How can a small binder cover exposed leucines when they sit among lysines, arginines and glutamates that need water or a charged partner? That is the problem posed by this largely helical site on a YaaR family protein from Thermicanus.

Target sequence: MIEIVKHREAILQMKISRGSQKKEITSSFSLRTVRSSNGPAFDDLLEEKEEEQGARRLKSLLAEIEDQGGKLTLTRTLEDLNRYKKLVREFLDEALSQALRVEERVGSTYRGRMKVYRLVEEIDIHLARLTEEILRNQSEGLVLLEEIGEIKGLLINYFV

Starting minibinder, 63 residues: SELARRIRSLRDEKETLKTKLEAAKEQLKGDPDELREIEAIADRMLARLDREIAELERKKRAQ

Predicted structure:
Amino acid sequence: MIEIVKHREAILQMKISRGSQKKEITSSFSLRTVRSSNGPAFDDLLEEKEEEQGARRLKSLLAEIEDQGGKLTLTRTLEDLNRYKKLVREFLDEALSQALRVEERVGSTYRGRMKVYRLVEEIDIHLARLTEEILRNQSEGLVLLEEIGEIKGLLINYFV
Amino acid sequence: SELARRIRSLRDEKETLKTKLEAAKEQLKGDPDELREIEAIADRMLARLDREIAELERKKRAQ
């Protein structure tokens, strides 16, 4: 239930977050469509640059997630958990945004959007378990490490 | 008795969880979606604790 609401909100945030992404997707889409008159080779170069920048953004977010995961295992606070979750959601939002852009270009045979949805479902399970551990008021660190490792593995596997 | 100690421990855990939830409400005032998620998880944990306490209390009465 909560996973589905978070999933729909992530999709809505991507469409509504024009304020935080206003300089990016909508304007770039219109400009890129008009610029397709520049010929195939120029459009291919622009797509390669955009894909490279997208990969760098995901890699940067993954590094931030790893750093915050380390902090969370030390502090075990709700505040650090919330920061960790927000970074993970930023990764998933960026991954979904990139997948939707490719789907618009390639068509419904592209499976990237569904790959991200499945990743979100798996990540939500582990985030819920992390939250339970923080709320349990126990000093056991092994469960936190295990769940952070599972999330890291899922994100790394997606990034490839 | 062992049952009485376990029941007391679970009740203490329940009160600790309630205190953490009240603190979370203050910390997460600006993030209602996250607060809803935390509340849902905490409610499930409380329900599990209540069921376990009820089971142990039944066992204690049967002694």

All structures and binding effects here are inferred by computation, not observed in experiments. Each mutant is made from, and compared with, the current lead, meaning the best design so far.

## L17F and R48L

Is the binder improved by L17F with R48L? It appears not; predicted binding is far worse. Binder L17 originally rests against target L135, and binder R48 forms a salt bridge with target E132. The mutant cannot be placed reliably on the target. Crowding by the ring or loss of the charge pair could be responsible, and the starting design remains the current lead.

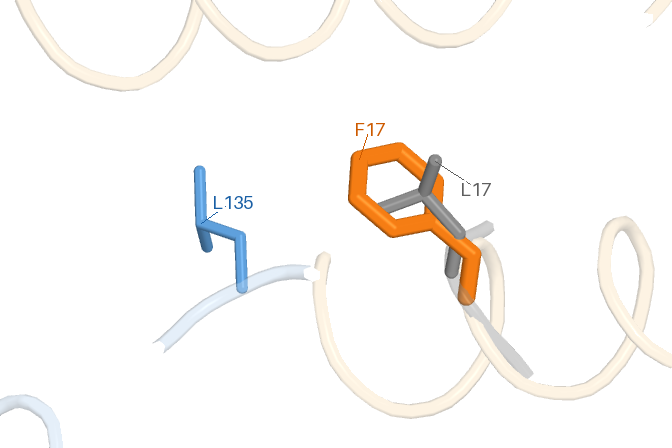
L17F beside target L135, with the old side chain gray, the new one orange and the target residue blue. Here and below, any dashes link polar atoms that lie close in one sampled model; some don't hold up in repeat predictions, and the text doesn't count them.

## A24T

What is the expected outcome of A24T? Probably diminished binding, so it is dropped. Alanine only grazes target L78, whereas threonine presses against it, and binder K20 loses contact with target N137. A polar, branched side chain may be a poor neighbor for this leucine.

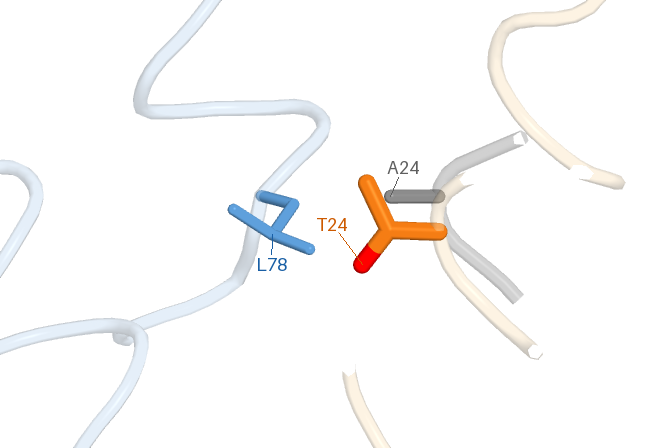
A24T beside target L78.

## D33K

Is binding preserved in the D33K mutant? Yes, it is predicted to be essentially preserved, and the current lead stays. Aspartate brushes target K6, while lysine lies against target I4, a new contact that brings no evident benefit.

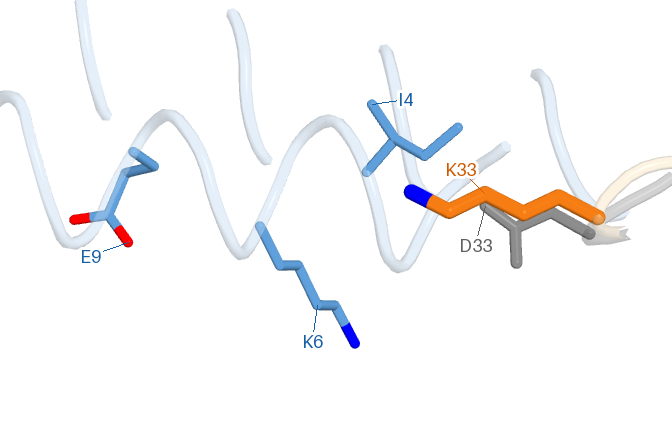
D33K with target I4, K6 and E9.

## E34S

Does E34S impair binding? No, modelled binding is left about intact, though the mutation is not kept. Glutamate contacts target N82 and forms salt bridges with K85 and R89; serine only skims target N82 and K86. Exposed charge pairs may give little net gain, since water competes for them.

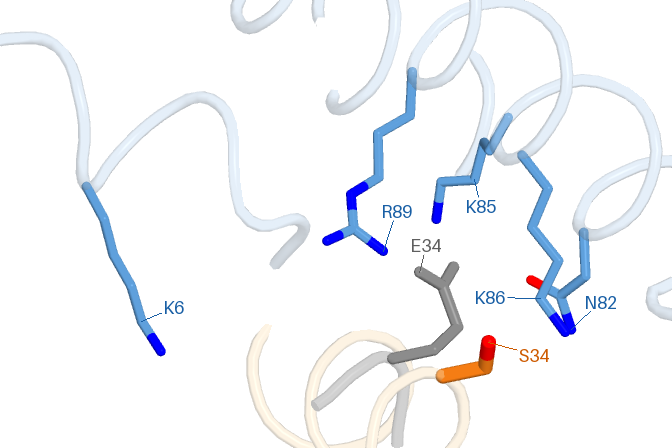
E34S with target N82, K85, K86 and R89.

## D33R

Does the binder bind better with D33R? No, the prediction is about the same, and D33 stays. Arginine trades a faint contact with target K6 for a place near the like-charged target R89. With lysine also tolerated, charge at this position seems to matter little.

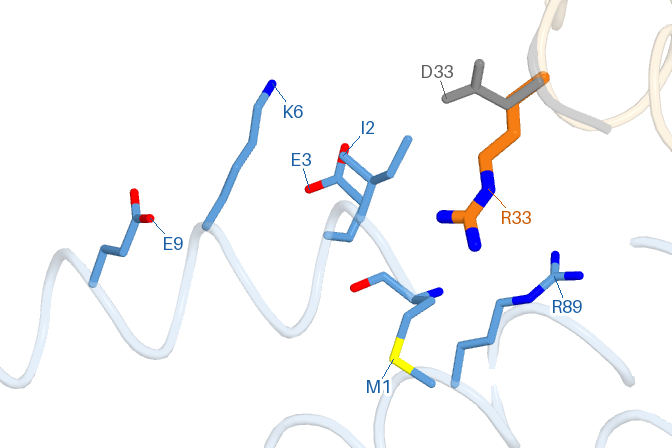
D33R with target residues including E3, K6 and R89.

## K20N

Can I make K20N without expecting to lose binding? Yes, binding is predicted to improve, and this mutant becomes the current lead. Lysine hydrogen-bonds to the backbone of target I134 and touches L135 and N137. Asparagine instead bonds to the backbone of target L135 while still resting against that residue. A short, neutral amide may meet the backbone at less cost in flexibility and hydration.

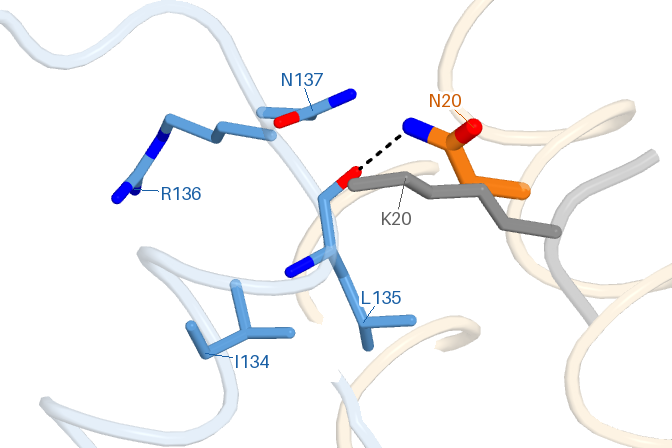
K20N with target I134, L135, R136 and N137.

## A24S

Is the current lead improved by A24S? It appears not; computed binding worsens, and A24 stays. Serine lightly touches target L135 as well as alanine's neighbor L78, and binder D31 gains a salt bridge with target K86. Since threonine also fares poorly, a hydroxyl may be unwelcome in these nonpolar surroundings.

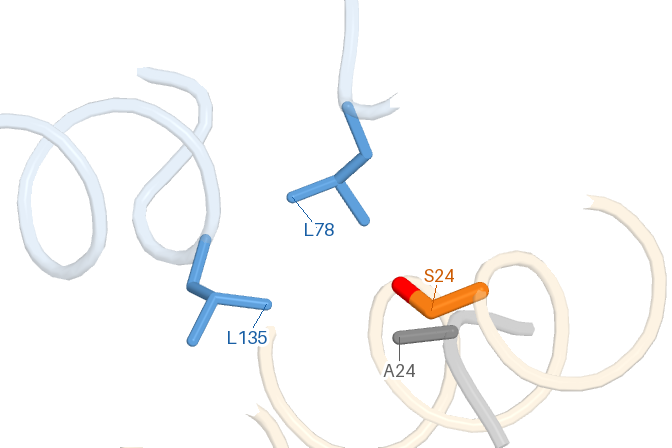
A24S with target L78 and L135.

## L28A and E34Q

What is the expected outcome of L28A with E34Q? Probably greatly diminished binding, so neither is kept. Binder L28 lies against target L78, which alanine no longer holds. Glutamine replaces the salt bridges to target K85 and R89 with a hydrogen bond to N82. The earlier tolerance of E34S points toward the lost leucine, but neither mutation is tested alone.

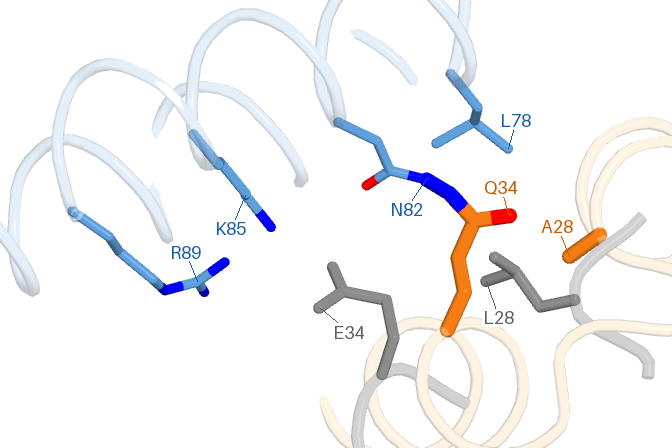
L28A and E34Q with target L78, N82, K85 and R89.

## I38V and A42L

Is binding preserved with I38V and A42L? No, it is predicted to be reduced, and the pair is set aside. Valine keeps isoleucine's contact with target L135 and adds L78, while leucine presses on L135 where alanine only grazed it. Binder Q27 and D31 also gain polar contacts. These gains do not explain the decline.

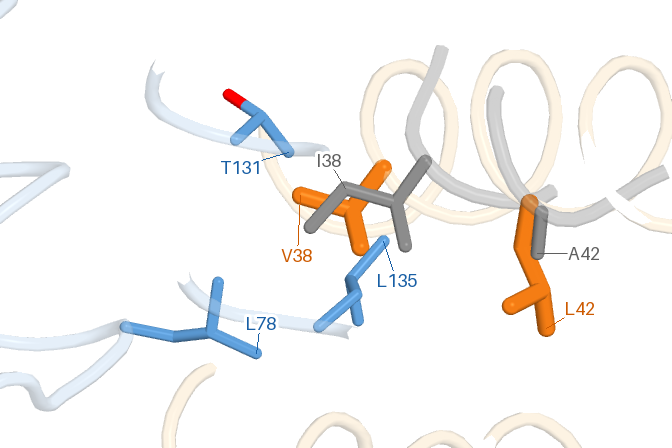
I38V and A42L with target L78, T131 and L135.

## M45I

Does M45I impair binding? Yes, predicted binding is impaired, so M45 stays. Methionine spans target E132, L135 and R136. Isoleucine loses L135, although binder E13 and Q27 gain contacts elsewhere. The longer, flexible methionine probably reaches a surface that the branched residue cannot.

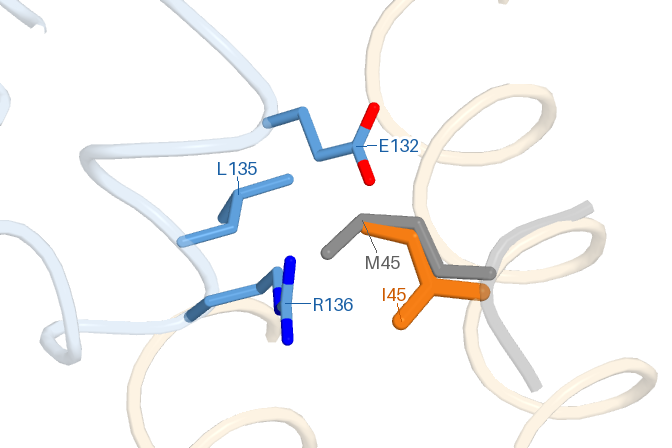
M45I with target E132, L135 and R136.

## T16H and A42F

Does the binder bind better with T16H and A42F? No, it is predicted to bind far worse, and both are discarded. Threonine skims target R136, whereas histidine rests on Q138. Phenylalanine, like alanine, scarcely meets target L135. Both mutants that enlarge binder A42 fare poorly, suggesting limited room, but each carries a second mutation.

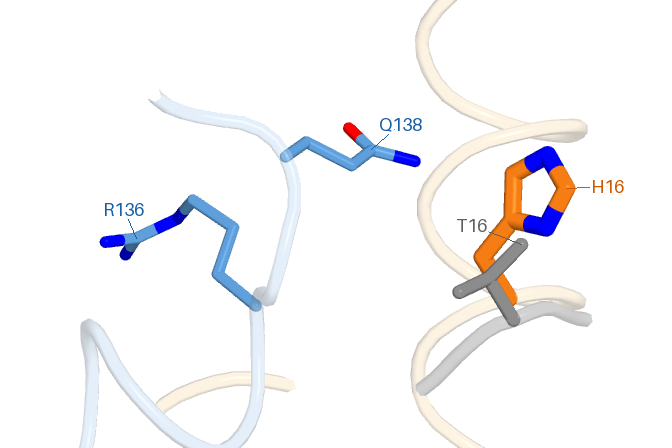
T16H with target R136 and Q138.

## L17I

Can I make L17I without expecting weaker binding? Yes, computed binding improves, giving a new current lead. Leucine sits against target L135, while isoleucine only brushes L135 and R136. Elsewhere, binder E13 gains contact with target R136, binder L28 with target N82, and binder D31 pairs with target K86. Moving the side chain's branch point may let the whole binder seat better.

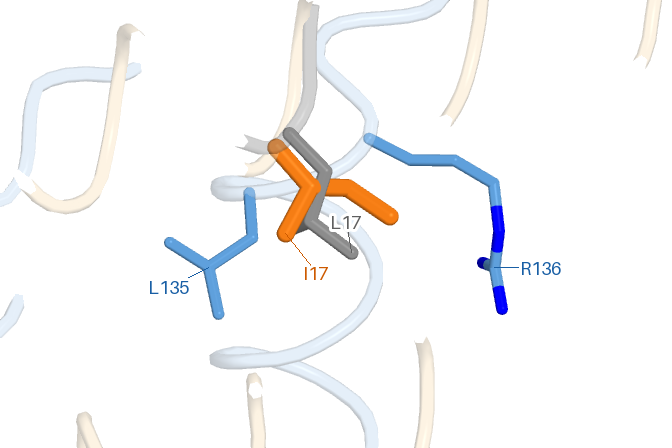
L17I with target L135 and R136, the old binder laid onto the new pose.

## L21V and I38V

Is the binder improved by L21V with I38V? It appears so; predicted binding is better, and both join the current lead. Position 21 stays in faint contact with target L135, and position 38 adds target L78 to its contact with L135. Binder Q27 gains a hydrogen bond to the target L78 backbone, and binder D31 to target N82. Smaller side chains may allow a closer fit, but neither earns sole credit, and I38V fared worse when paired with A42L.

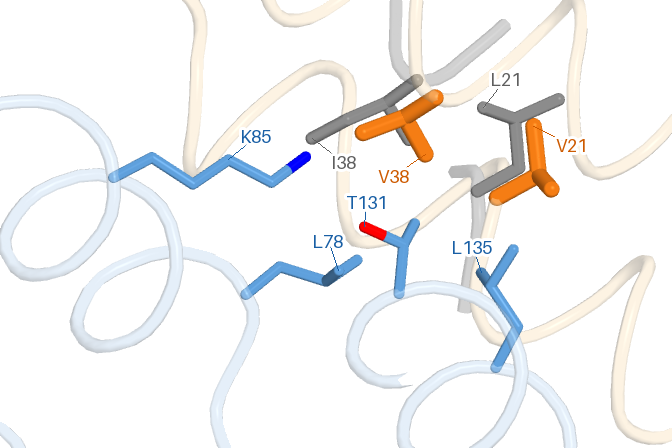
L21V and I38V with target L78, K85, T131 and L135.

## T16I and L28F

What is the expected outcome of T16I with L28F? Probably diminished binding, so the current lead stands. Position 16 keeps its light contacts with target L135, R136 and N137. Phenylalanine adds target L78 and E79 to leucine's contact with N82, but the new hydrogen bonds from binder Q27 and D31 disappear. The ring may wedge this region apart, though T16I could contribute.

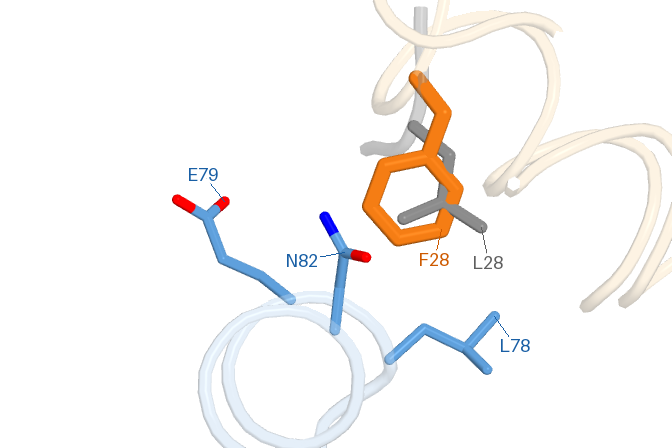
L28F with target L78, E79 and N82.

## E13W

Is binding preserved in the E13W mutant? No, modelled binding is sharply reduced, and E13 stays. Glutamate lies along target R136 and forms a salt bridge with it, whereas tryptophan merely grazes target Q138. The arginine probably needs an acidic partner, particularly with binder R48 nearby.

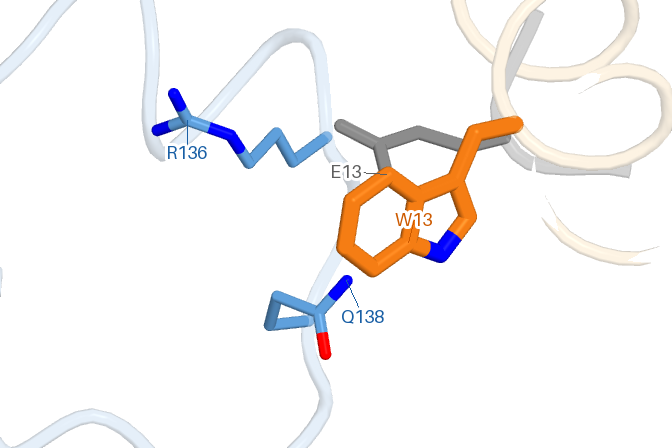
E13W with target R136 and Q138.

## K59L

Does K59L impair binding? No, predicted binding is about unchanged, and the mutation is not adopted. Neither side chain makes lasting contact with the target, which likely explains the indifference.

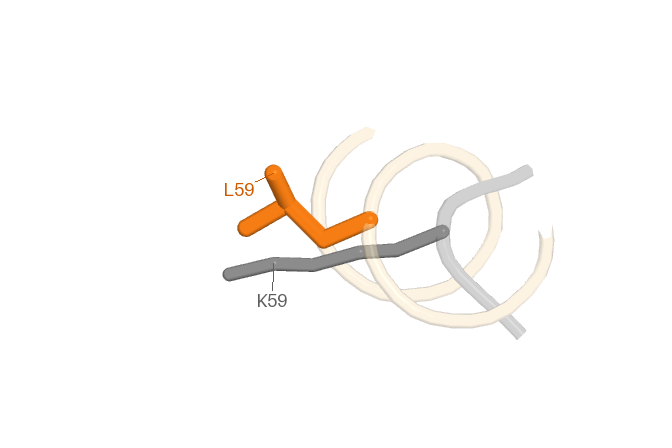
K59L, with no target residue close enough to draw.

## L35F

Does the binder bind better with L35F? No, it is expected to bind about the same, so L35 stays. Neither residue engages the target consistently, and binder E34 loses its packing against target K85 at no apparent cost.

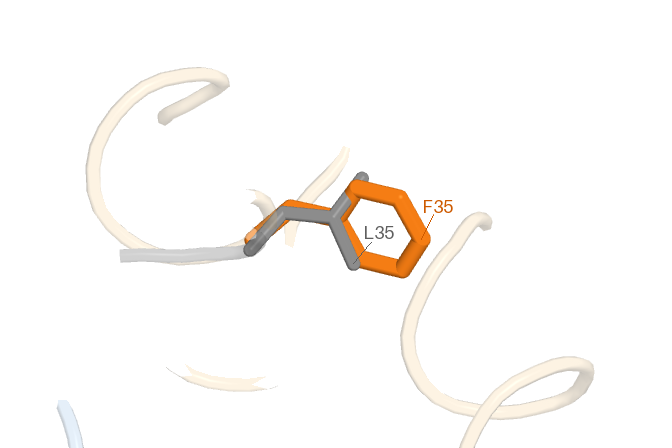
L35F, with no target residue near enough to show.

## What this target wants

The best design carries L17I, K20N, L21V and I38V. It is predicted to bind far better than the start, with a confidently modelled interface.

Final sequence: SELARRIRSLRDEKETIKTNVEAAKEQLKGDPDELREVEAIADRMLARLDREIAELERKKRAQ

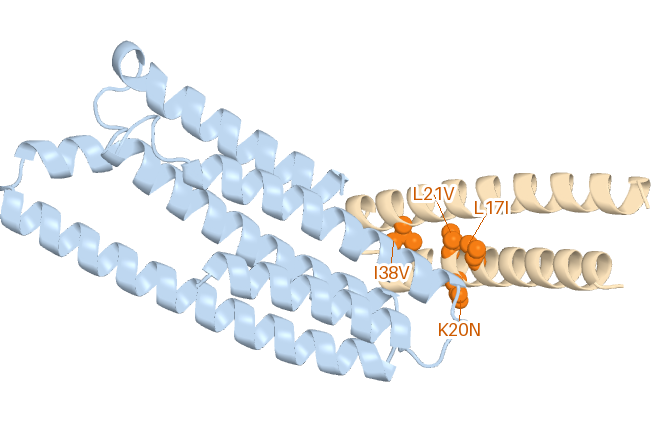
The final complex, with the target pale blue, the binder pale orange and side chains that differ from the start as orange spheres.

The predictions favor modest nonpolar side chains around target L78 and L135. Binder V38 touches both, flexible M45 reaches L135, and I17 and V21 sit lightly beside it. Binder I41 covers target A128 and T131, though it is never varied. Leucine looks preferable at binder position 28 and alanine at 42, on the evidence of paired mutations only.

Around this center, they favor an acid at binder position 13 for target R136 and a short amide at 20 for the target L135 backbone. Binder Q27 bonds to the backbone of target L78 and E79. Binder D31, E34 and E37 meet the basic patch of target K85, K86 and R89, although E34 appears replaceable by serine, and binder R48 pairs with target E132.

The predictions argue against a hydroxyl at binder position 24, isoleucine at 45 and tryptophan at 13. They also suggest caution with aromatic rings at 17, 28 and 42, since a larger side chain or an extra contact does not reliably improve the modelled fit.